User: The target is a concanavalin A-like lectin/glucanase domain-containing protein from Glomeraceae, and the binder is a nanobody. How does the starting design sit on it?

Target: MKKFFVKEFYEIISEPIKLKEKQCITVQHVELPEVDDELSVTLRIKLKSHYSDWATIFRKGGGNERERLVRTPGLFLHANNSKLYPRFTGNWNDNVGINTVGDRLLLNKWYHITYTLSDTEKRMDIFINGVWTAFYAIENVQMHRVKFNDKQLDIGWCVDGEIRHDFS

Starting nanobody: EVQLQESGGGLVQAGGSLRLSCAASGSLFNVNYSGWYRQAPGKQREVVAVITNRGRIFYVDSVKGRFTISRDNAKNTVYLQMNSLKPEDTAVYYCNVGFGDDDNREEWGKGTLVTVSS

Co-folded model of the target and the binder:
């Protein structure tokens, strides 16, 4: 069983999206650990503002989030309140997960977030600052499978479909 | 919709036991999972225990071996047996259920206070 880690932004850097280009960190599939049935993503994040629309923290599933979509793994922020919206794609539904996790993220505070997803244990878990904060159980375990993918991992503000956010 | 009501909270001395109950107004047969969360003053709400529709059970590490989650489908009730209680277990305990649909809709109880005195 193998896991991979997303590179963290340790620096309080909020870099605006340049003009016509997406502003995000893209990690190609081949640069990541192989994933069989499980993955884990750990990051540290500090918000400087709440975005008035949905925001992406990370998404593995290609460059266009509007298409018939894979988002395994995917972690987003709800518009305005910055509550975590963790997601993945299953063979039964392309957007599965937890609608909201705990309280909204506060501005100017560091959060350590761990997202774990296991097709073996049929579960997704969210830990905030080491606290087990949310749980999603995959049922119908003989039929329902997590769909992993060979697409790139995008971290941060990727302007493909009008998603923007600040990371600090 | 399912409405949930917790009972069984109260004041107990360290080392004591309590049993929390979560009664559902409708059938729990079709929920994806039932669980217990807790929130101490000034802290994040944390998952304590989860039991899935097929009987899979998960606990937070700090309660393993002390707490037991169970479900009685005939009574539409979820239980949390809490043994060897510590002052650190002091919190409001919430029952919840998740339906496992697209948005993982959840229903929550109002909470019951557990206070463990030293």
């Amino acid at each position: 069983m193998k896991k991979f880690f997303v590179k963290e932004f340790y620096e309080i850097i909020s870099e605006p999206i340049k003009l016509k280009e997406k502003q995000c960190i893209t990690v190609q599939h081949v640069e990541l650990p192989e994933v069989d049935d499980e993955l884990s993503v750990t990051l540290r994040i500090k918000l400087k503002s709440h975005y008035s629309d949905w925001a992406t923290i990370f998404r593995k599933g290609g460059g266009n989030e509007r298409e018939r979509l894979v988002r395994t793994p995917g972690l987003f922020l709800h518009a305005n309140n910055s509550k975590l919206y963790p997601r993945f794609t299953g063979n039964w539904n392309d957007n599965v997960g937890i609608n909201t996790v705990g309280d909204r993220l506060l501005l100017n505070k560091w959060y350590h977030i761990t997202y774990t997803l296991s097709d073996t244990e049929k579960r997704m878990d969210i830990f905030i600052n080491g606290v087990w904060t949310a749980f999603y159980a995959i049922e119908n375990v003989q039929m329902h499978r997590v769909k992993f993918n060979d697409k790139q991992l995008d971290i941060g503000w990727c302007v493909d479909g009008e998603i923007r956010h600040d990371f600090s | 919709e399912v409405q949930l009501q917790e009972s069984g909270g109260g004041l107990v001395q360290a080392g004591g036991s309590l049993r929390l109950s979560c009664a559902a107004s409708g059938s729990l047969f079709n929920v994806n999972y039932s669980g217990w969360y807790r929130q101490a003053p000034g802290k994040q709400r944390e998952v304590v225990a989860v039991i899935t529709n097929r009987g899979r059970i998960f606990y937070v590490d700090s309660v393993k071996g002390r707490f037991t989650i169970s479900r009685d489908n005939a009574k539409n009730t979820v239980y949390l047996q809490m043994n060897s209680l510590k002052p650190e277990d002091t919190a409001v305990y919430y029952c919840n259920v998740g339906f496992g649909d697209d948005d993982n809709r959840e229903e929550w109880g109002k909470g019951t206070l557990v206070t463990v005195s030293s």

Reply: It lies along the target's Val131 to Ala137 strand. Binder framework residue Val47 pairs backbones with target Trp132, while CDR2 covers target Phe135 and reaches the loop carrying Glu139. CDR1 meets target Ala137 and Glu139, and CDR3 reaches Tyr136, Arg87 and Asn93.

All structures and binding effects here are predictions, not measurements. Numbering is sequential along each chain, without an antibody scheme. Each mutant is built from and compared with the reference, the best design so far.

User: What does p.Thr52Ile do in CDR2?

Reply: Predicted affinity falls sharply. Binder Thr52 hydrogen-bonds to target Glu139, and isoleucine has no hydroxyl to offer that carboxylate. The missing bond is a plausible cause, but the mutant cannot be placed reliably, so its contacts are unknown.

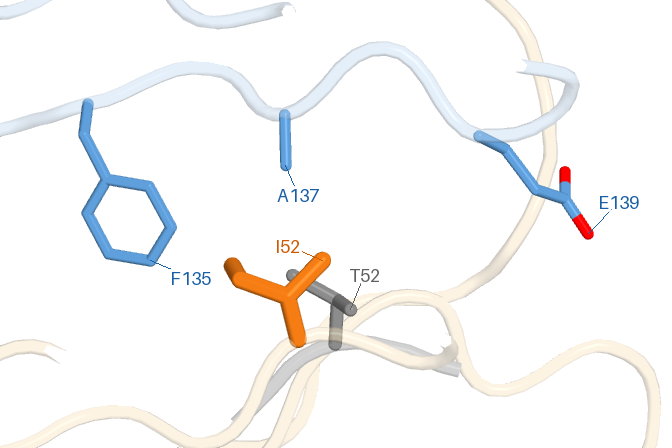
The p.Thr52Ile swap, with the old side chain gray, the new one orange, and target Phe135, Ala137 and Glu139 blue. Dashes in these pictures mark polar contacts in a single prediction; the description keeps to bonds found in a majority of the models.

User: And p.Phe58Leu, also in CDR2?

Reply: It lowers predicted affinity. Binder Phe58 rests against target Arg123 and Phe135, whereas leucine keeps only Arg123. Hydrogen bonds to target Tyr136 and Ala137 also disappear, though one forms to Gly97. The aromatic ring may help seat this design along the strand.

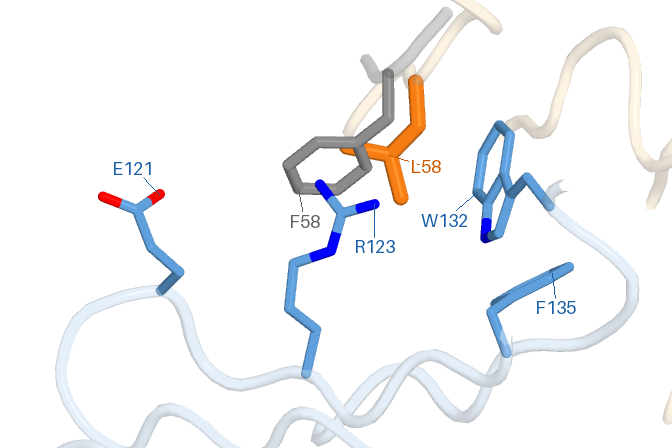
The p.Phe58Leu swap beside target Glu121, Arg123, Trp132 and Phe135.

User: What about p.Asp103Thr in CDR3?

Reply: Predicted affinity holds about level, and the reference stays. Binder Asp103 only grazes the target, while threonine makes a backbone hydrogen bond to target Asn99. Neighbouring CDR3 residues lose bonds to target Arg87, Asn93 and Tyr136, so gain and loss may cancel.

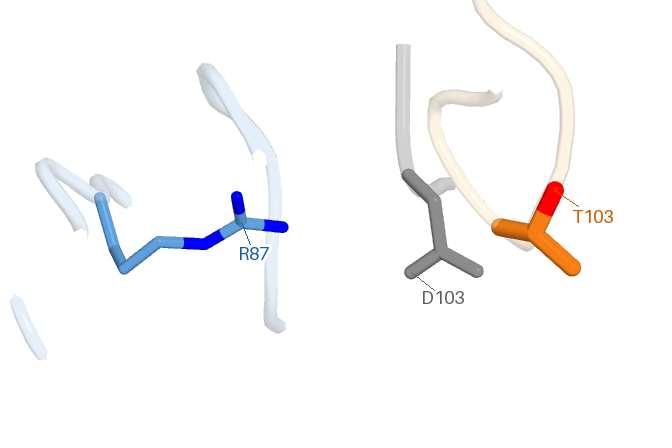
The p.Asp103Thr swap with target Arg87.

User: How does p.Phe58Glu fare?

Reply: Predicted affinity falls. Glutamate forms a salt bridge with target Arg123 but gives up the ring's contact with Phe135, and hydrogen bonds to target Thr133, Tyr136 and Ile138 are lost elsewhere. The charge pair and some new packing apparently fail to compensate.

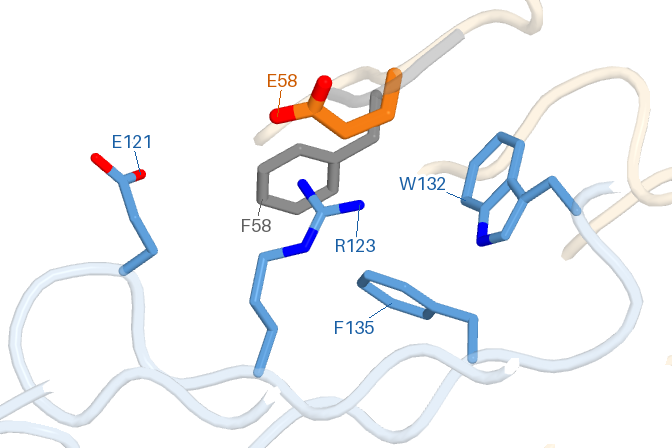
The p.Phe58Glu swap among target Glu121, Arg123, Trp132 and Phe135.

User: What happens with p.Tyr33Leu in CDR1?

Reply: This mutant loses predicted affinity. Leucine settles against target Phe135, which binder Tyr33 only brushes, but the framework loses packing against target Ile128, and CDR3 loses backbone bonds to Arg87 and Tyr136. A closer local fit may come at the wider interface's expense.

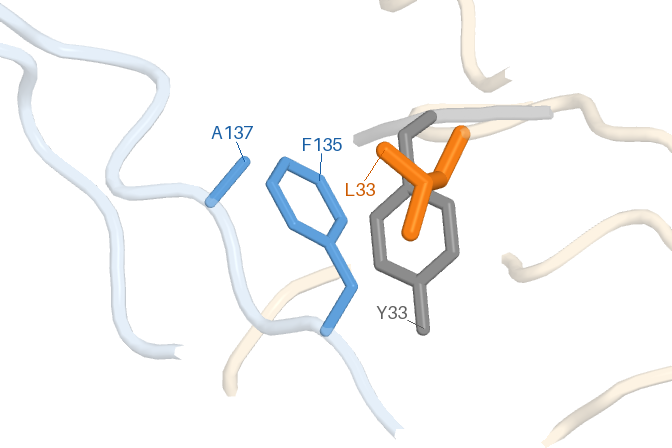
The p.Tyr33Leu swap near target Phe135 and Ala137.

User: Suppose p.Tyr33Phe, p.Val50Ala and p.Asp101Ser come together, one in each CDR?

Reply: Predicted affinity rises, and this mutant becomes the reference. Binder Ser101 lies against target Tyr136, which aspartate hardly reaches. Binder Ala50 keeps valine's contact with target Phe135, while Phe33 has no stable partner.

Elsewhere, binder Phe58 gains contact with target Ala137, but binder Asn32 and Gly100 lose their contacts. Smaller side chains and one less charge may suit the target's aromatic patch, though no swap can be credited individually.

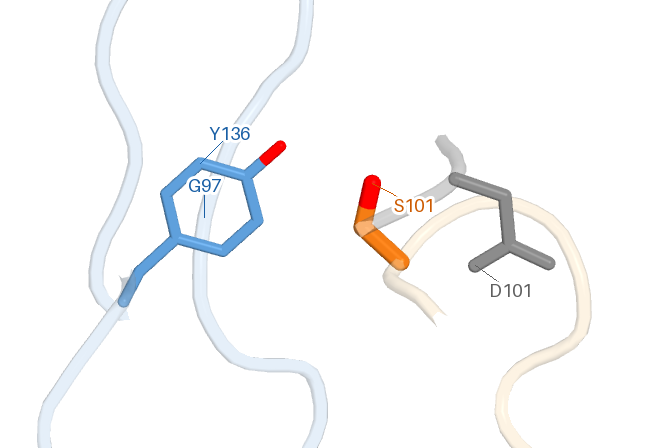
The p.Asp101Ser swap with target Gly97 and Tyr136.

User: What does p.Tyr59Pro do in CDR2?

Reply: Predicted affinity drops steeply. Either residue only skims target Trp132, and backbone bonds to target Glu139 and Asn99 even appear elsewhere, so the contacts do not explain the fall. Proline restricts the backbone and lacks an amide hydrogen, which could disturb the nanobody's own structure.

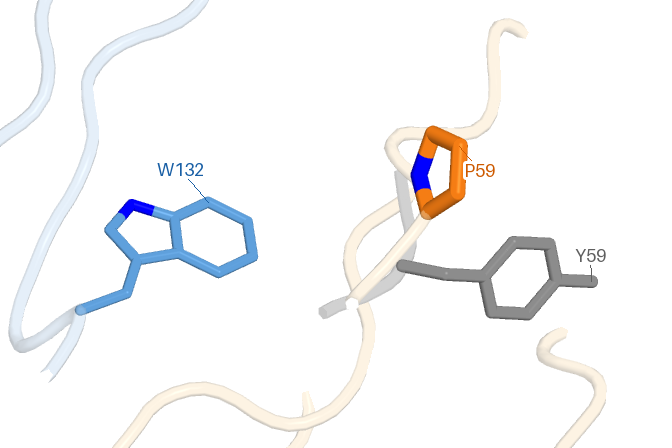
The p.Tyr59Pro swap beside target Trp132.

User: And reversing a CDR2 charge with p.Arg56Glu?

Reply: A large fall in predicted affinity follows. Binder Arg56 donates hydrogen bonds to the backbone of target Glu121, Lys122 and Ile138. The mutant has no trustworthy placement, but glutamate cannot donate those bonds and is probably unwelcome near target Glu121 and Glu139.

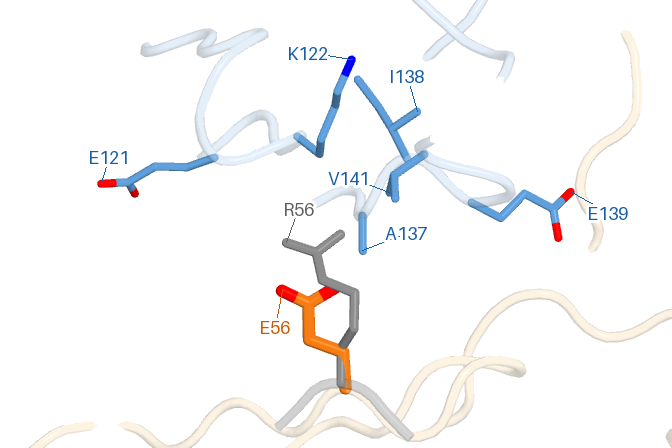
The p.Arg56Glu swap with target Glu121, Lys122, Ile138 and Glu139.

User: How about p.Arg54Ser in the same loop?

Reply: It raises predicted affinity and is carried into the reference. Binder Arg54 leans on target Glu139 and bonds to it through the backbone. Serine keeps the backbone bond and replaces the packing with another hydrogen bond, suggesting that a small hydroxyl suits this carboxylate better than a long, flexible cation here.

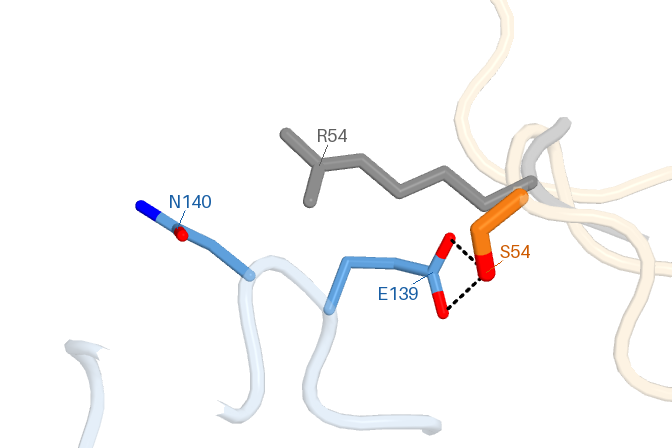
The p.Arg54Ser swap near target Glu139 and Asn140.

User: What comes of p.Gly98Gln in CDR3?

Reply: Predicted affinity rises, making this the new reference. Glycine has no lasting target contact, whereas glutamine reaches target Tyr136. Binder Phe33 also meets that tyrosine, and binder Asn32 regains target Ala137 and Glu139, although Phe58 leaves Ala137. The added side chain plausibly fills space beside the ring and helps CDR1 settle.

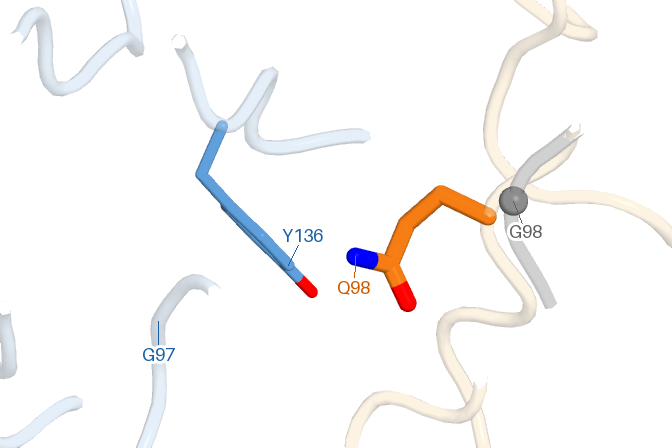
The p.Gly98Gln swap beside target Gly97 and Tyr136.

User: And p.Asn32Leu in CDR1?

Reply: There is little change in predicted affinity, so Asn32 stays. Leucine gives up the hydrogen bond to target Ala137's backbone, keeps contact with Glu139 and adds Tyr136. Binder Glu106 also gains bonds to target Thr100. It looks like an even trade.

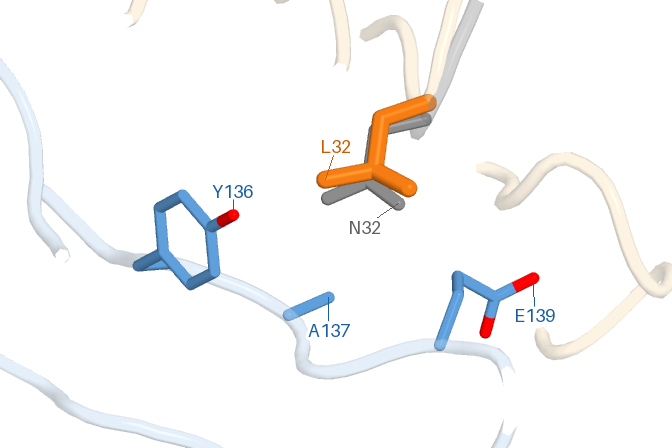
The p.Asn32Leu swap with target Tyr136, Ala137 and Glu139.

User: What does p.Phe58Glu do on this reference?

Reply: Predicted affinity is essentially unchanged, and the swap is not kept. Glutamate preserves the contact with target Arg123 and adds a salt bridge. Here binder Phe58 has no packing against target Phe135 to lose, and no bonds break elsewhere, which may explain why the same swap costs the starting design more.

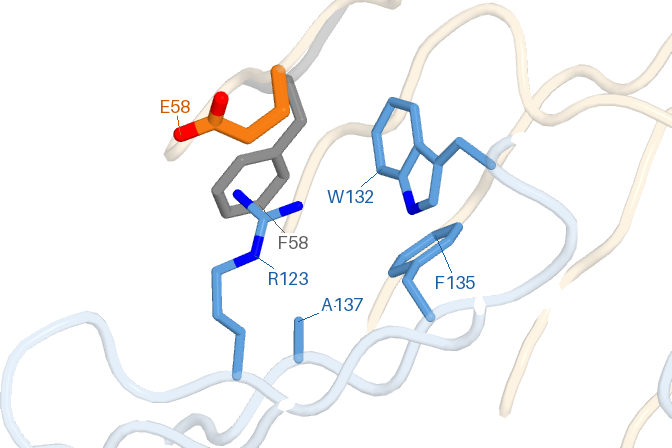
The p.Phe58Glu swap beside target Arg123, Trp132, Phe135 and Ala137.

User: What about combining p.Asn32Asp, p.Arg56Lys and p.Gln98Ser?

Reply: Together they send predicted affinity far down. Binder Asp32 loses the bond to target Ala137, and Ser98 falls short of target Tyr136. Binder Lys56, though still positive, keeps neither arginine's bonds to the target backbone nor its salt bridge with Glu139. Backbone bonds from binder Ser54 and Asp103 go too. All three CDRs lose contacts, so the blame cannot be assigned to one swap.

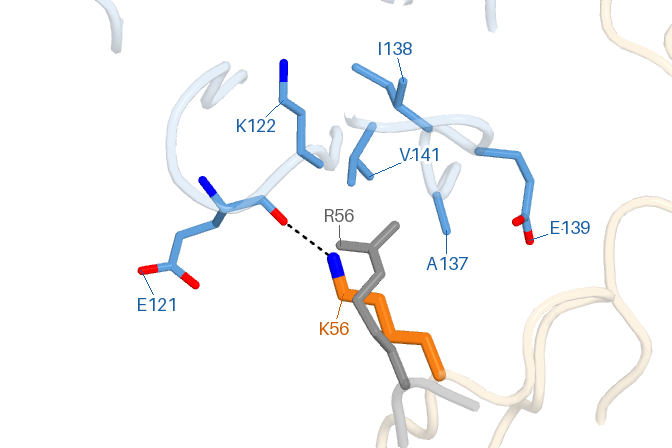
The p.Arg56Lys swap among target Glu121, Lys122, Ile138 and Glu139.

User: And going back with p.Ser54Arg?

Reply: Predicted affinity falls. Arginine retains the backbone bond to target Glu139 but exchanges serine's additional hydrogen bond for packing. This mirrors the forward swap and supports a preference for serine, now with binder Gln98 present.

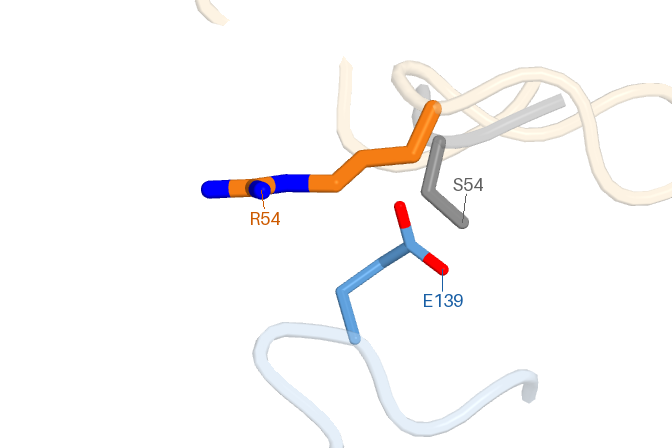
The p.Ser54Arg swap next to target Glu139.

User: How do p.Ser54Thr, p.Arg56Ser and p.Tyr59Phe fare together in CDR2?

Reply: Predicted affinity falls a long way. No dependable bound arrangement emerges, so the new contacts are unknown. Serine is too short to span binder Arg56's network from target Glu121 to Glu139, making that swap a suspect, but this mutant does not isolate it.

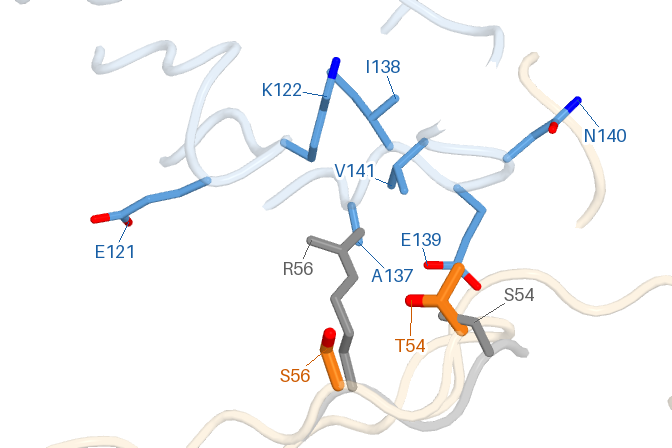
The p.Arg56Ser and p.Ser54Thr swaps laid onto the earlier design's pose, with target Glu121, Lys122, Ile138 and Glu139.

User: What does p.Tyr59Phe do alone?

Reply: Predicted affinity stays about the same, as does the reference's rank. With or without its hydroxyl, the ring makes only glancing contact with target Trp132. That points toward binder positions 54 and 56 for the preceding mutant's fall.

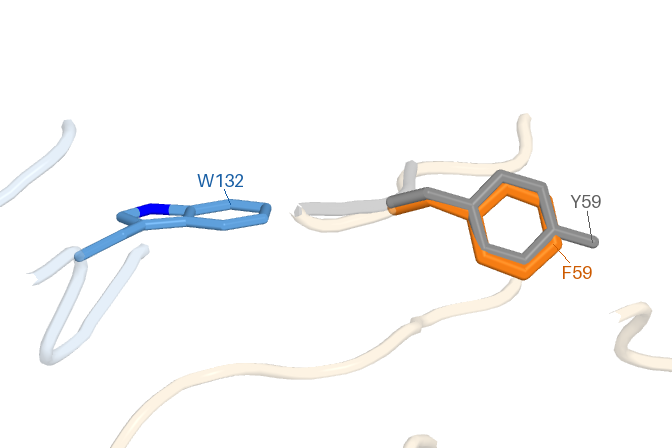
The p.Tyr59Phe swap with target Trp132.

User: And a larger ring, p.Tyr59Trp?

Reply: It leaves predicted affinity about level, so Tyr59 remains. Tryptophan is just as marginal to target Trp132, although binder Phe58 picks up target Ala137. Tolerance of these rings fits the idea that proline's cost comes from the backbone.

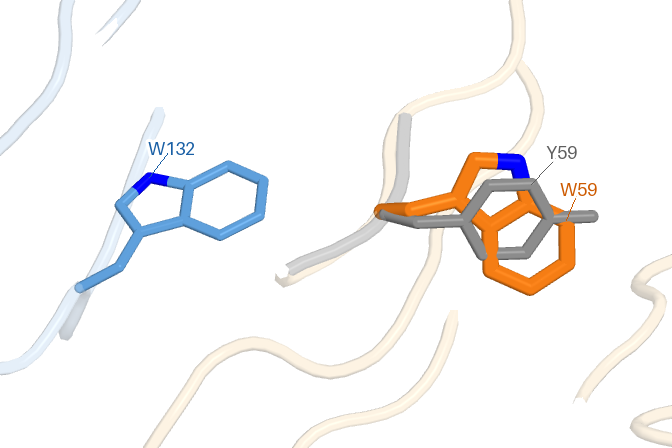
The p.Tyr59Trp swap near target Trp132.

User: What happens with p.Phe58Val?

Reply: Predicted affinity hardly moves, and the reference keeps Phe58. Valine leaves target Arg123 and nestles against Trp132 and Phe135, apparently replacing one useful contact with comparable hydrophobic packing.

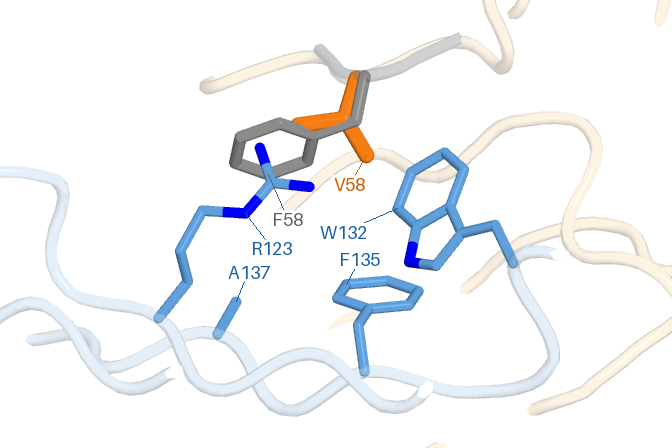
The p.Phe58Val swap among target Arg123, Trp132, Phe135 and Ala137.

User: Which design is best overall?

Reply: The reference carrying p.Tyr33Phe, p.Val50Ala, p.Arg54Ser, p.Gly98Gln and p.Asp101Ser. Its predicted affinity is far above the start's, and its interface is modelled with confidence.

Final nanobody: EVQLQESGGGLVQAGGSLRLSCAASGSLFNVNFSGWYRQAPGKQREVVAAITNSGRIFYVDSVKGRFTISRDNAKNTVYLQMNSLKPEDTAVYYCNVQFGSDDNREEWGKGTLVTVSS

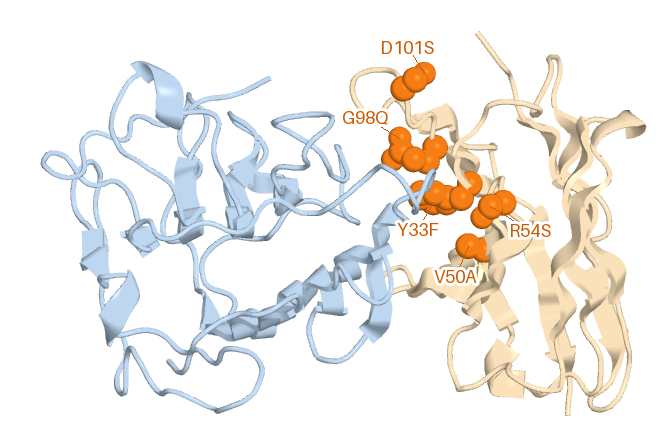
The whole final complex, with the target pale blue, the binder pale orange, and side chains that differ from the start as orange spheres.

User: So what does this target want from a binder?

Reply: The predictions favor hydrogen-bond donors around target Glu139: small hydroxyl side chains at binder positions 52 and 54, and arginine at 56, which also bonds to the backbone of target Glu121, Lys122 and Ile138.

They also favor covering target Phe135 and Tyr136. Binder Gln98 helps as a single swap, while Phe33, Ala50 and Ser101 are supported only as a group. Binder Gln44, Val47 and Val60 line the strand around target Trp132, and Asn104 bonds to the loop around target Gly97, though no swap tests these residues.

There is latitude for leucine at binder position 32, threonine at 103 and other aromatic rings at 59. Position 58 depends on context, preferring phenylalanine in the starting design but accepting glutamate or valine in the final one.

The predictions argue against isoleucine at 52, arginine at 54, proline at 59 and, at least in the starting design, leucine at 33. They also favor leaving Arg56 alone, since every mutant that replaces it, singly or with other swaps, shows a large fall in predicted affinity.